The target was a polysaccharide biosynthesis protein from Kurthia.

Target sequence: MPVKLVNTIRTKKGFGEAVAQRFATPKSVASAQGFIRMEVLINEKNHDYDEVKICTNWDTKSDFNAWFTSEEAVNTHKRVAKEEDSPMLGNDVSIYEVKYEHYPAVPAK

Starting minibinder sequence: SEVEALERVEKRLLKAMTPKVFRRFRKKLRRIRRLLKRVKELQKEVEKAPDDEESKELRKEFRKELDEYLKDLVEIYFPIFYNPN

Modelled complex:
């Protein structure tokens, strides 16, 4: 069953773009078995914080788990564990089963 | 196993944390430790159980708790460790 993981991040007001930029170019995830796509979304409407959503789609939840626990994923990001002055206020992760997907109809010529 | 792979990630997460980051996530880390204990207990029961209808609910509960453990690790690990730059 295809899944979508949504990491919803709230940032200090004015920092949403800077946080989103950290995900502008995927690294190990782009080569992961079962990876379908990643989207980085911004919503700056709230006056108190910015919102960034990191969305990834996978063929199965196990494919995501395998990437998440891989040495490539872990080693790529060890150095940021010490970021004590993070612009992030908080985050929540949600995991969805993708029930239906629809794409543009291809016009008949 | 998925449990062993996730436990290795949790151990690396704890090893990498500064005291300030550890305090920031203290409550979630306690929940994660309880979840790991529960998941390991269920794993043992699943390994003993026959593949039948009565064991289906046990396997479902195991998957549910493992998903919660994964979710909590991703919530801490992803923001702290994932930096594409």
């Amino acid at each position: 069953m295809p899944v979508k993981l949504v990491n919803t991040i709230r940032t200090k007001k004015g920092f949403g773009e800077a946080v989103a930029q950290r995900f502008a170019t995927p690294k190990s995830v782009a080569s992961a078995q079962g990876f379908i796509r990643m989207e980085v979304l911004i919503n700056e409407k709230n006056h108190d914080y910015d919102e960034v959503k990191i969305c990834t789609n996978w063929d199965t939840k196990s494919d995501f788990n395998a990437w998440f626990t891989s040495e490539e994923a872990v080693n790529t990001h060890k150095r940021v564990a010490k970021e004590e002055d993070s612009p992030m206020l908080g985050n929540d992760v949600s995991i969805y089963e993708v029930k239906y997907e629809h794409y543009p109809a291809v016009p008949a010529k | 196993s998925e449990v062993e792979a996730l436990e290795r990630v949790e151990k690396r997460l704890l090893k990498a944390m500064t005291p300030k980051v550890f305090r920031r996530f203290r409550k979630k880390l306690r929940r994660i430790r309880r979840l790991l204990k529960r998941v390991k207990e269920l794993q043992k029961e699943v390994e003993k159980a026959p593949d039948d209808e009565e064991s289906k609910e046990l396997r479902k509960e195991f998957r549910k708790e493992l998903d919660e453990y994964l979710k909590d690790l991703v919530e801490i690990y992803f923001p702290i460790f994932y930096n594409p730059n």

All structures and binding changes described here were predicted by computer, and none was measured.

In round 1, compared with the incumbent (the best design so far, initially the starting one), the binder carrying Leu73→Trp/Phe78→Leu showed a large loss of predicted affinity. In the binder's third helix, Leu73 had rested on target Phe68 and Phe78 on target Trp67. The variant could not be placed reliably, so crowding at 73 and lost aromatic contact at 78 were only possible causes.

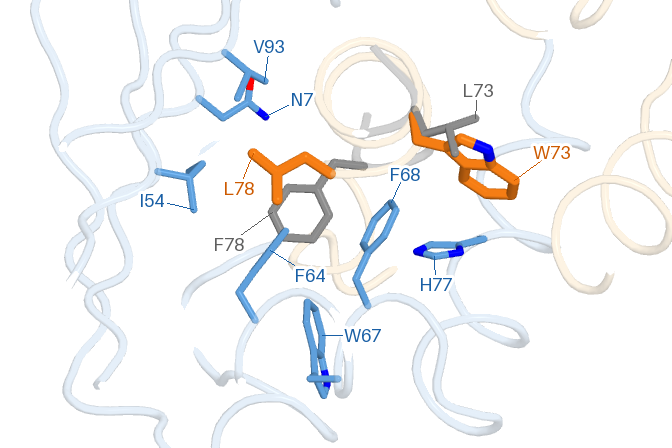
Phe78→Leu and Leu73→Trp near target Trp67 and Phe68, with old side chains gray, new ones orange and target residues blue. In every panel, a dashed line is a polar contact in that particular model; the discussion ignores those that don't recur across predictions.

In round 2, incorporating Val21→Thr/Leu73→Glu sharply reduced predicted affinity. Binder Val21, in the second helix, had only grazed target Ala81 and Glu83. No dependable complex emerged, but putting a carboxylate at 73, against the nonpolar ring of target Phe68, seemed the likelier problem.

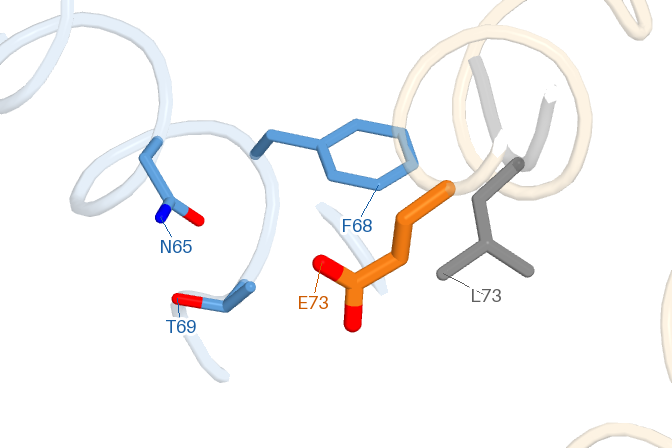
Leu73→Glu, laid onto the incumbent's pose, near target Asn65, Phe68 and Thr69.

In round 3, Leu70→Ala/Tyr82→Val left predicted binding about where it was. In the third helix, Ala70 gave up leucine's packing on target Phe64 and Phe68, while Val82 still met target Phe23 and His77. New contacts, from binder Glu2 to target Ser62 and binder Tyr77 to target His77, may have compensated. The incumbent stayed.

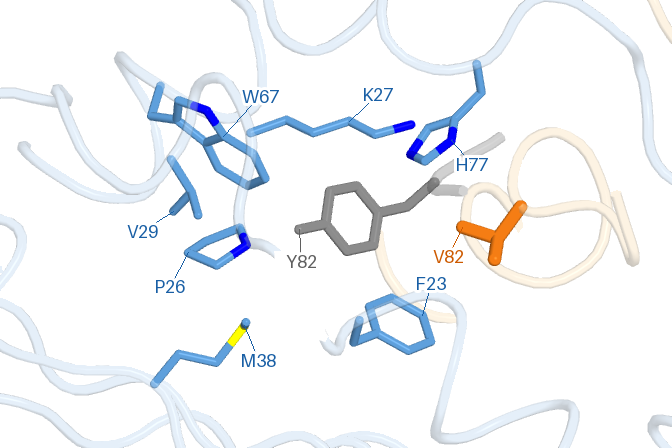
Tyr82→Val near target Phe23 and His77.

In round 4, the predicted affinity of the Leu6→Tyr/Glu75→Val variant came out about even with the incumbent's, and it was not adopted. In the first helix, Tyr6 lost leucine's contact with target Phe68 but hydrogen-bonded to target Asn65. Val75 lost a hydrogen bond to the backbone of target Val93, yet kept its packing there and its own backbone bond to target Asn91.

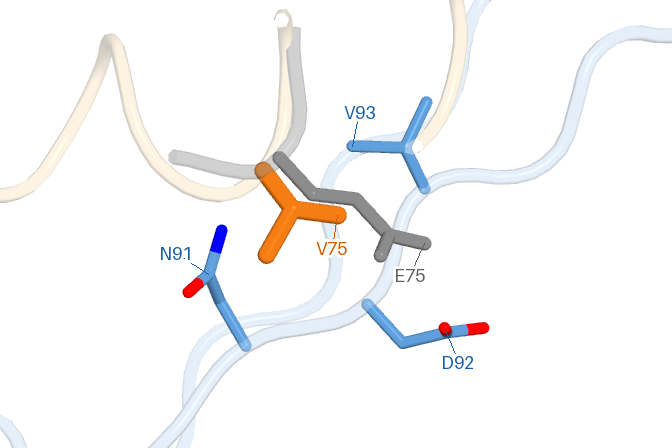
Glu75→Val near target Asn91, Asp92 and Val93.

In round 5, following Glu2→Ile/Arg24→Leu, the binder was expected to bind about as tightly as the incumbent, which remained. Ile2 traded a hydrogen bond to target Asn65 for packing against it, apparently an even exchange. In the second helix, Arg24 had merely brushed target Ser86 and Met88, and Leu24 made no lasting contact.

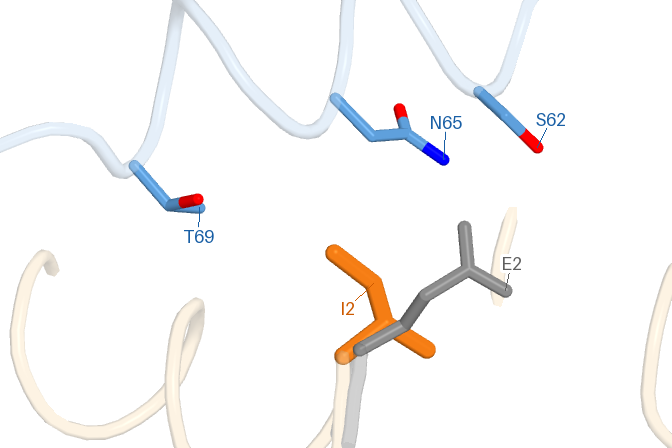
Glu2→Ile near target Ser62, Asn65 and Thr69.

In round 6, the Arg12→Ile/Asn83→His variant roughly kept its predicted affinity and was set aside. Ile12, in the first helix, lost the salt bridge to target Glu71 but packed against target Val74 and Lys78. His83, in the binder's terminal loop, formed a hydrogen bond to target Arg22, possibly offsetting the lost ion pair.

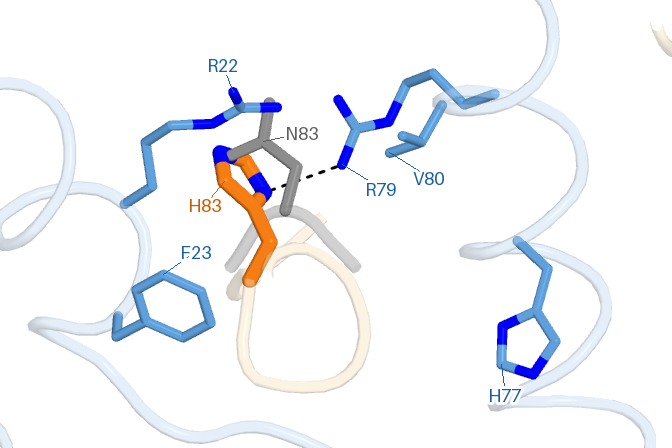
Asn83→His near target Arg22 and Phe23.

In round 7, relative to the incumbent, the binder carrying Glu2→Leu/Tyr77→Trp showed a gain in predicted affinity and took its place. Leu2 packed on target Asn65 instead of hydrogen-bonding to it. Tyr77 had contacted target Phe68 and Val74 and bonded to the backbone of target Ala73 and Val74, whereas Trp77 lay against target Trp67 and Phe68. A broader ring plausibly suited this aromatic patch, although neither replacement was tested alone.

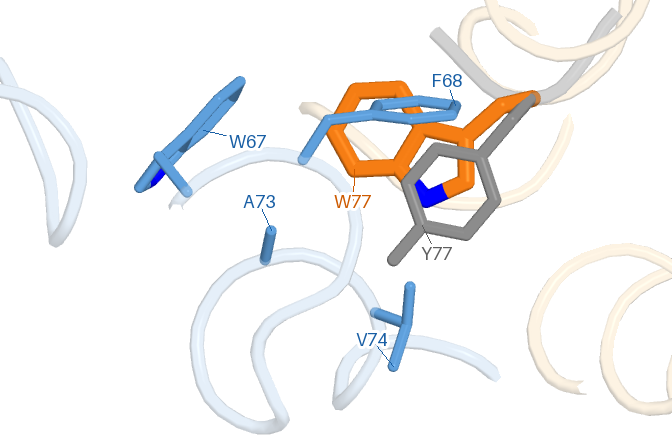
Tyr77→Trp near target Trp67, Phe68, Ala73 and Val74.

In round 8, introducing Leu6→Ile/Lys71→Pro greatly lowered predicted affinity, and no trustworthy pose was found. Binder Leu6 had contacted target Phe68 and Thr69, and binder Lys71 target Val93. Proline lacks the amide hydrogen that helices rely on, so it may have distorted the third helix, which carried much of the interface.

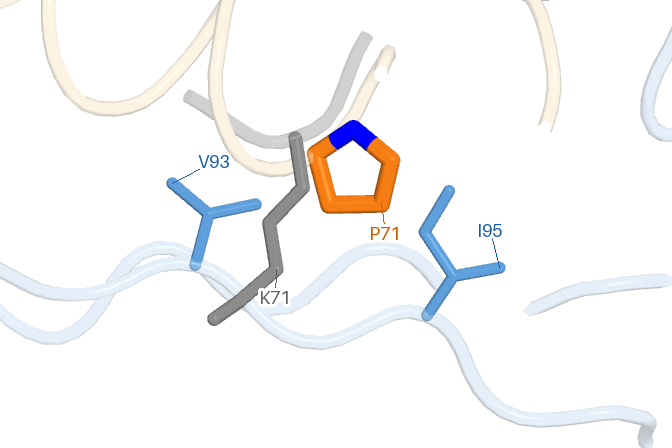
Lys71→Pro near target Val93 and Ile95.

In round 9, Leu2→Met/Ala16→Arg pushed predicted binding downward. Met2 still touched target Asn65. Ala16, in the first helix, had made no persistent contact, whereas Arg16 reached target His77 and Lys78 and bonded to the His77 backbone. These added contacts did not explain the decline, though a positive charge beside that lysine might have been unfavorable.

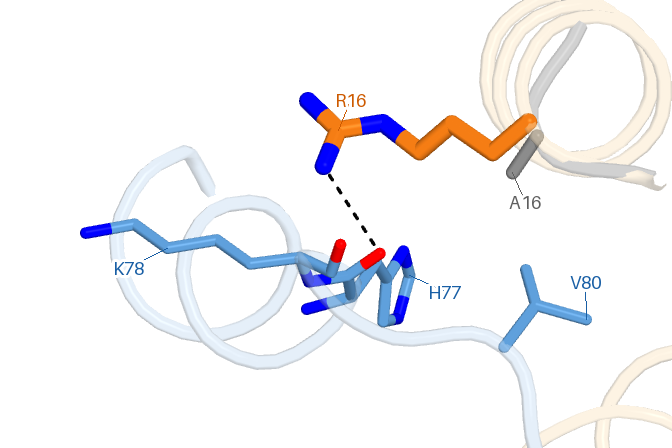
Ala16→Arg near target His77 and Lys78.

In round 10, the predicted affinity of the Arg24→Tyr/Phe81→Tyr variant was about level with the incumbent's, which stood. Tyr24 lost arginine's hydrogen bond to the backbone of target Met88. Late in the third helix, Tyr81 let go of target Thr76 but stayed on target His77, suggesting that either ring served there.

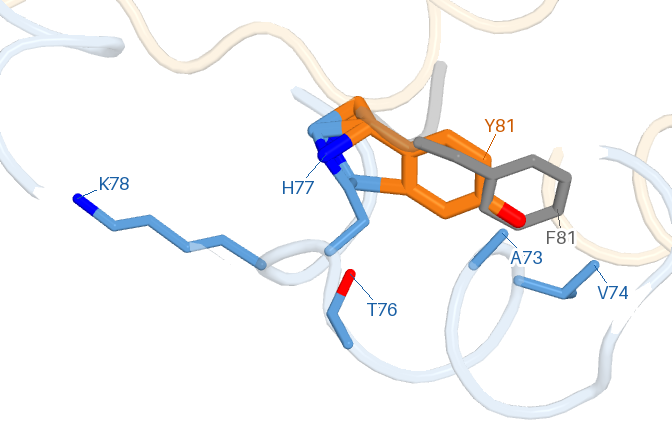
Phe81→Tyr near target Thr76 and His77.

In round 11, after Leu2→Lys/Phe81→Tyr, the binder was predicted to bind less tightly. Lys2 exchanged packing on target Asn65 for a hydrogen bond to target Ser62, and Tyr81 again sat on target His77. Because Tyr81 had just been tolerated in another pairing, the lysine was the stronger suspect.

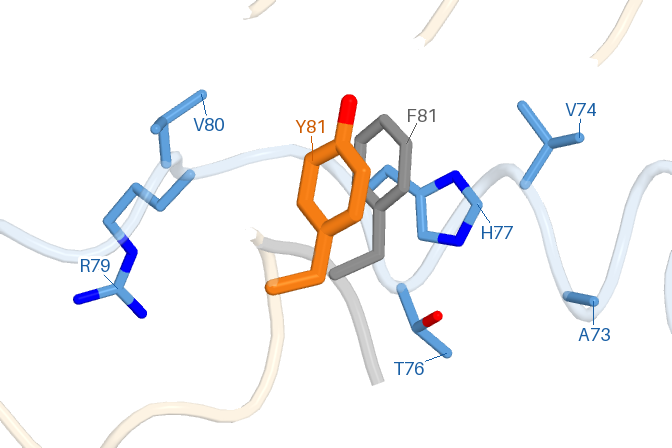
Phe81→Tyr near target Thr76, His77 and Val80.

In round 12, the Leu2→Met/Ala16→Ser variant lost predicted affinity. Met2 retained contact with target Asn65, and Ser16 only skimmed target His77 and Val80, so the contacts offered little explanation. Both Met2 variants had now declined, hinting that the flexible methionine fitted less well than leucine, though both also altered binder position 16.

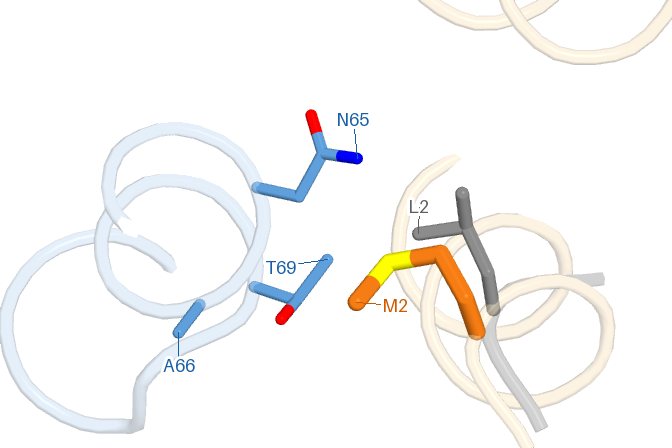
Leu2→Met near target Asn65, Ala66 and Thr69.

In round 13, against the incumbent, the binder carrying Ala5→Phe/Val9→Asn showed a steep loss of predicted affinity and had no reliable pose. Both first-helix residues had packed on target Thr69, and Val9 also on target Phe68. A bulky ring in alanine's place, or a polar amide on that nonpolar surface, could have prevented close approach.

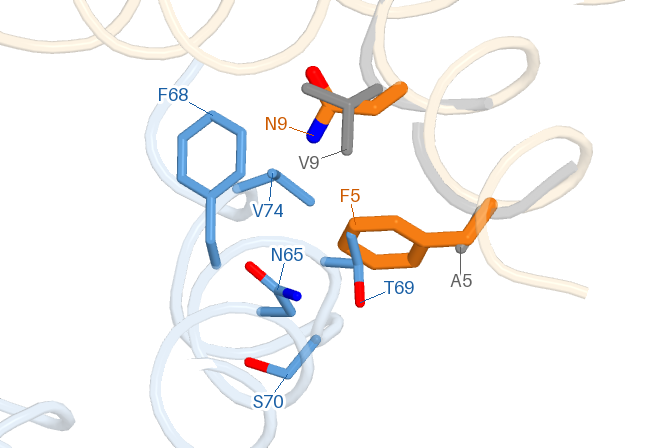
Val9→Asn and Ala5→Phe, laid onto the incumbent's pose, near target Phe68 and Thr69.

In round 14, incorporating Leu70→His/Pro84→Glu cut predicted affinity severely. His70 still met target Phe64 and Phe68 and added a hydrogen bond to target Asn65, while loop residue Glu84 bonded to the backbone of target Arg79 and Val80. Contacts alone did not account for the drop. Since Ala70 had been tolerated, burying a polar ring or loosening the loop seemed more plausible than simply losing leucine.

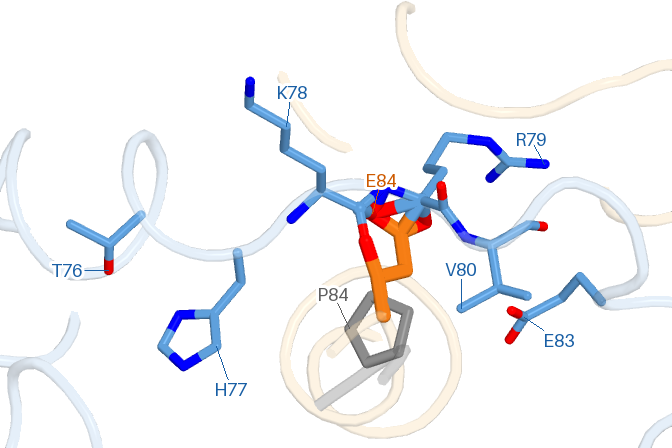
Pro84→Glu near target Arg79 and Val80.

In round 15, Glu75→Val/Asn85→Gln barely moved predicted binding and was not carried forward. Val75 again preserved the backbone bond to target Asn91 and the packing on target Asp92 and Val93, suggesting that the carboxylate was dispensable. At the binder's end, Gln85 lost a backbone hydrogen bond to target Arg79.

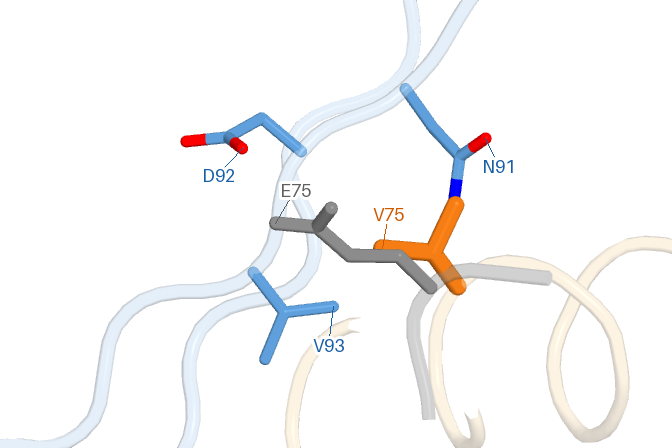
Glu75→Val beside target Asn91, Asp92 and Val93.

In round 16, the predicted affinity of the Leu73→Lys/Phe81→Ala variant fell far behind the incumbent's. Lys73 still touched target Phe68 and Ala81 still touched target His77, but binder Val9 left target Phe68, binder Phe78 left target Phe23, and binder Arg12 approached the like-charged target Lys78. A charge at 73 or the missing ring at 81 may have shifted the helices.

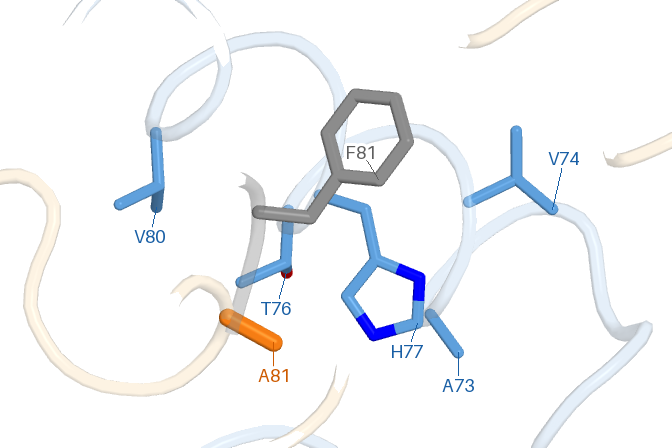
Phe81→Ala near target Thr76 and His77.

In round 17, following Arg24→Met/Ile80→Leu, the binder was modelled to bind about as well as the incumbent, which was retained. Met24 lost the bond to the backbone of target Met88. Leu80, in the third helix, made only glancing contact around target Val80, much as isoleucine had. Both positions appeared peripheral.

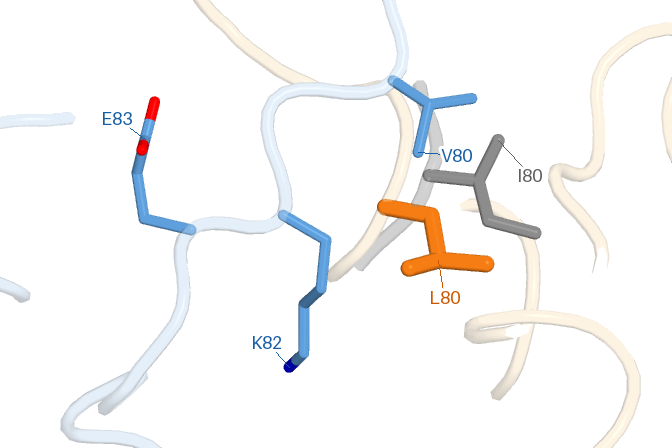
Ile80→Leu near target Val80, Lys82 and Glu83.

In round 18, the Ala16→Leu/Pro79→Trp variant gained predicted affinity and became the incumbent. Leu16, like alanine, made no lasting target contact. In the third helix, Pro79 had scarcely reached target Met88, whereas Trp79 packed against it. Binder Phe78 gained contact with target Ile54, and binder Trp77 and Tyr82 hydrogen-bonded to the target's Ala73 backbone and His77, respectively. Added nonpolar surface and a more regular helix may have helped, but a contribution from Leu16 could not be excluded.

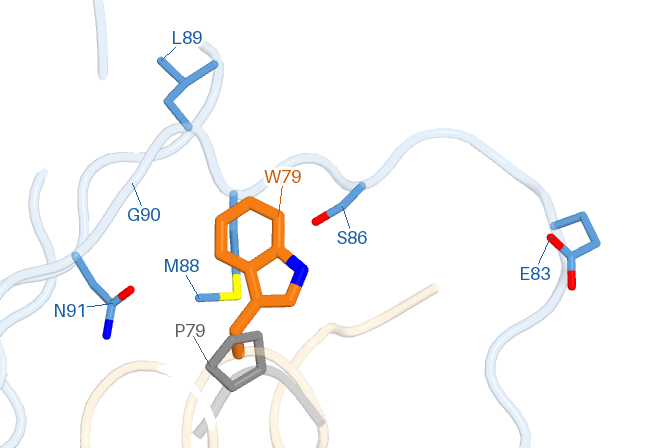
Pro79→Trp near target Met88 and Asn91.

In round 19, compared with the incumbent, the binder carrying Leu2→Asn/Ile80→Asp showed a loss of predicted affinity. Asn2 hardly reached target Asn65. Asp80 hydrogen-bonded to target His77, but binder Tyr82 lost its bond to that residue, and binder Arg12 and Trp77 lost theirs to target Asn75 and Ala73. The new polar contact may have displaced better ones.

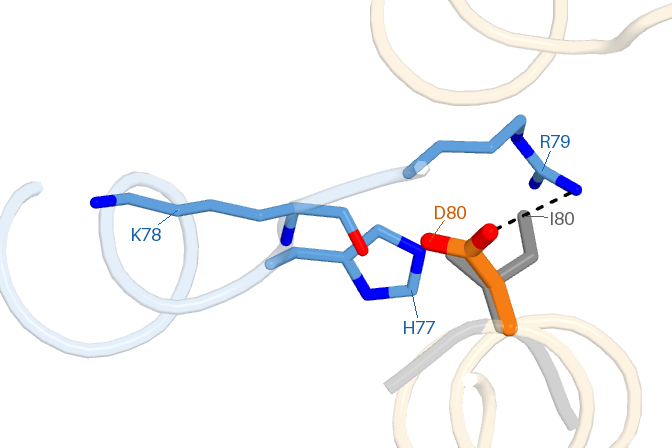
Ile80→Asp near target His77, Lys78 and Arg79.

The best design was that of round 18, carrying Glu2→Leu/Ala16→Leu/Tyr77→Trp/Pro79→Trp. It had a confidently modelled interface and far better predicted binding than the start.

Final sequence: SLVEALERVEKRLLKLMTPKVFRRFRKKLRRIRRLLKRVKELQKEVEKAPDDEESKELRKEFRKELDEYLKDLVEIWFWIFYNPN

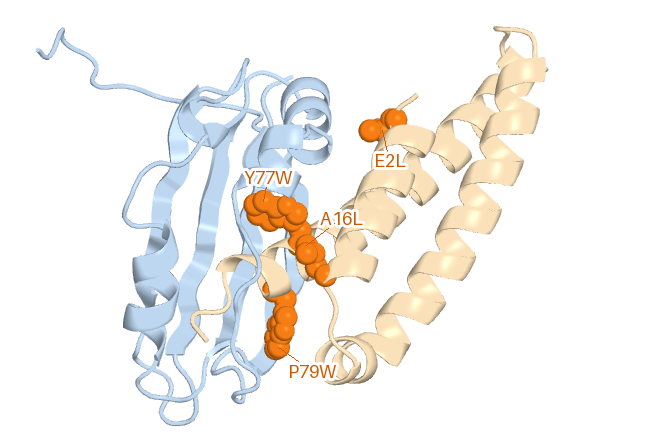
The final complex, with the target pale blue, the binder pale orange and the side chains that differ from the start as orange spheres.

Overall, the predictions favored nonpolar coverage of target Phe64, Trp67, Phe68 and Thr69, supplied by binder Ala5, Leu6, Val9, Leu70, Leu73, Val74 and Trp77, with Leu2 against target Asn65. Further along, they favored aromatic residues: binder Phe78 on target Phe23 and Ile54, Trp79 on target Met88, and Phe or Tyr at 81 on target His77. Binder position 82 also accepted valine, and position 75 held target Asn91 through its backbone with either glutamate or valine. Salt bridges from binder Arg12 and Asp67 to target Glu71 and Lys61 flanked this core, though the first appeared replaceable, as did Arg24.

Because replacements always came in pairs, the cautions were inferences. The predictions disfavored variants with tryptophan or a charge at binder position 73, proline at 71, histidine at 70, bulk at 5 combined with polarity at 9, or Met, Lys or Asn in place of Leu2. Extra hydrogen bonds did not by themselves improve predicted binding, and both advances included a new tryptophan against a nonpolar part of the target.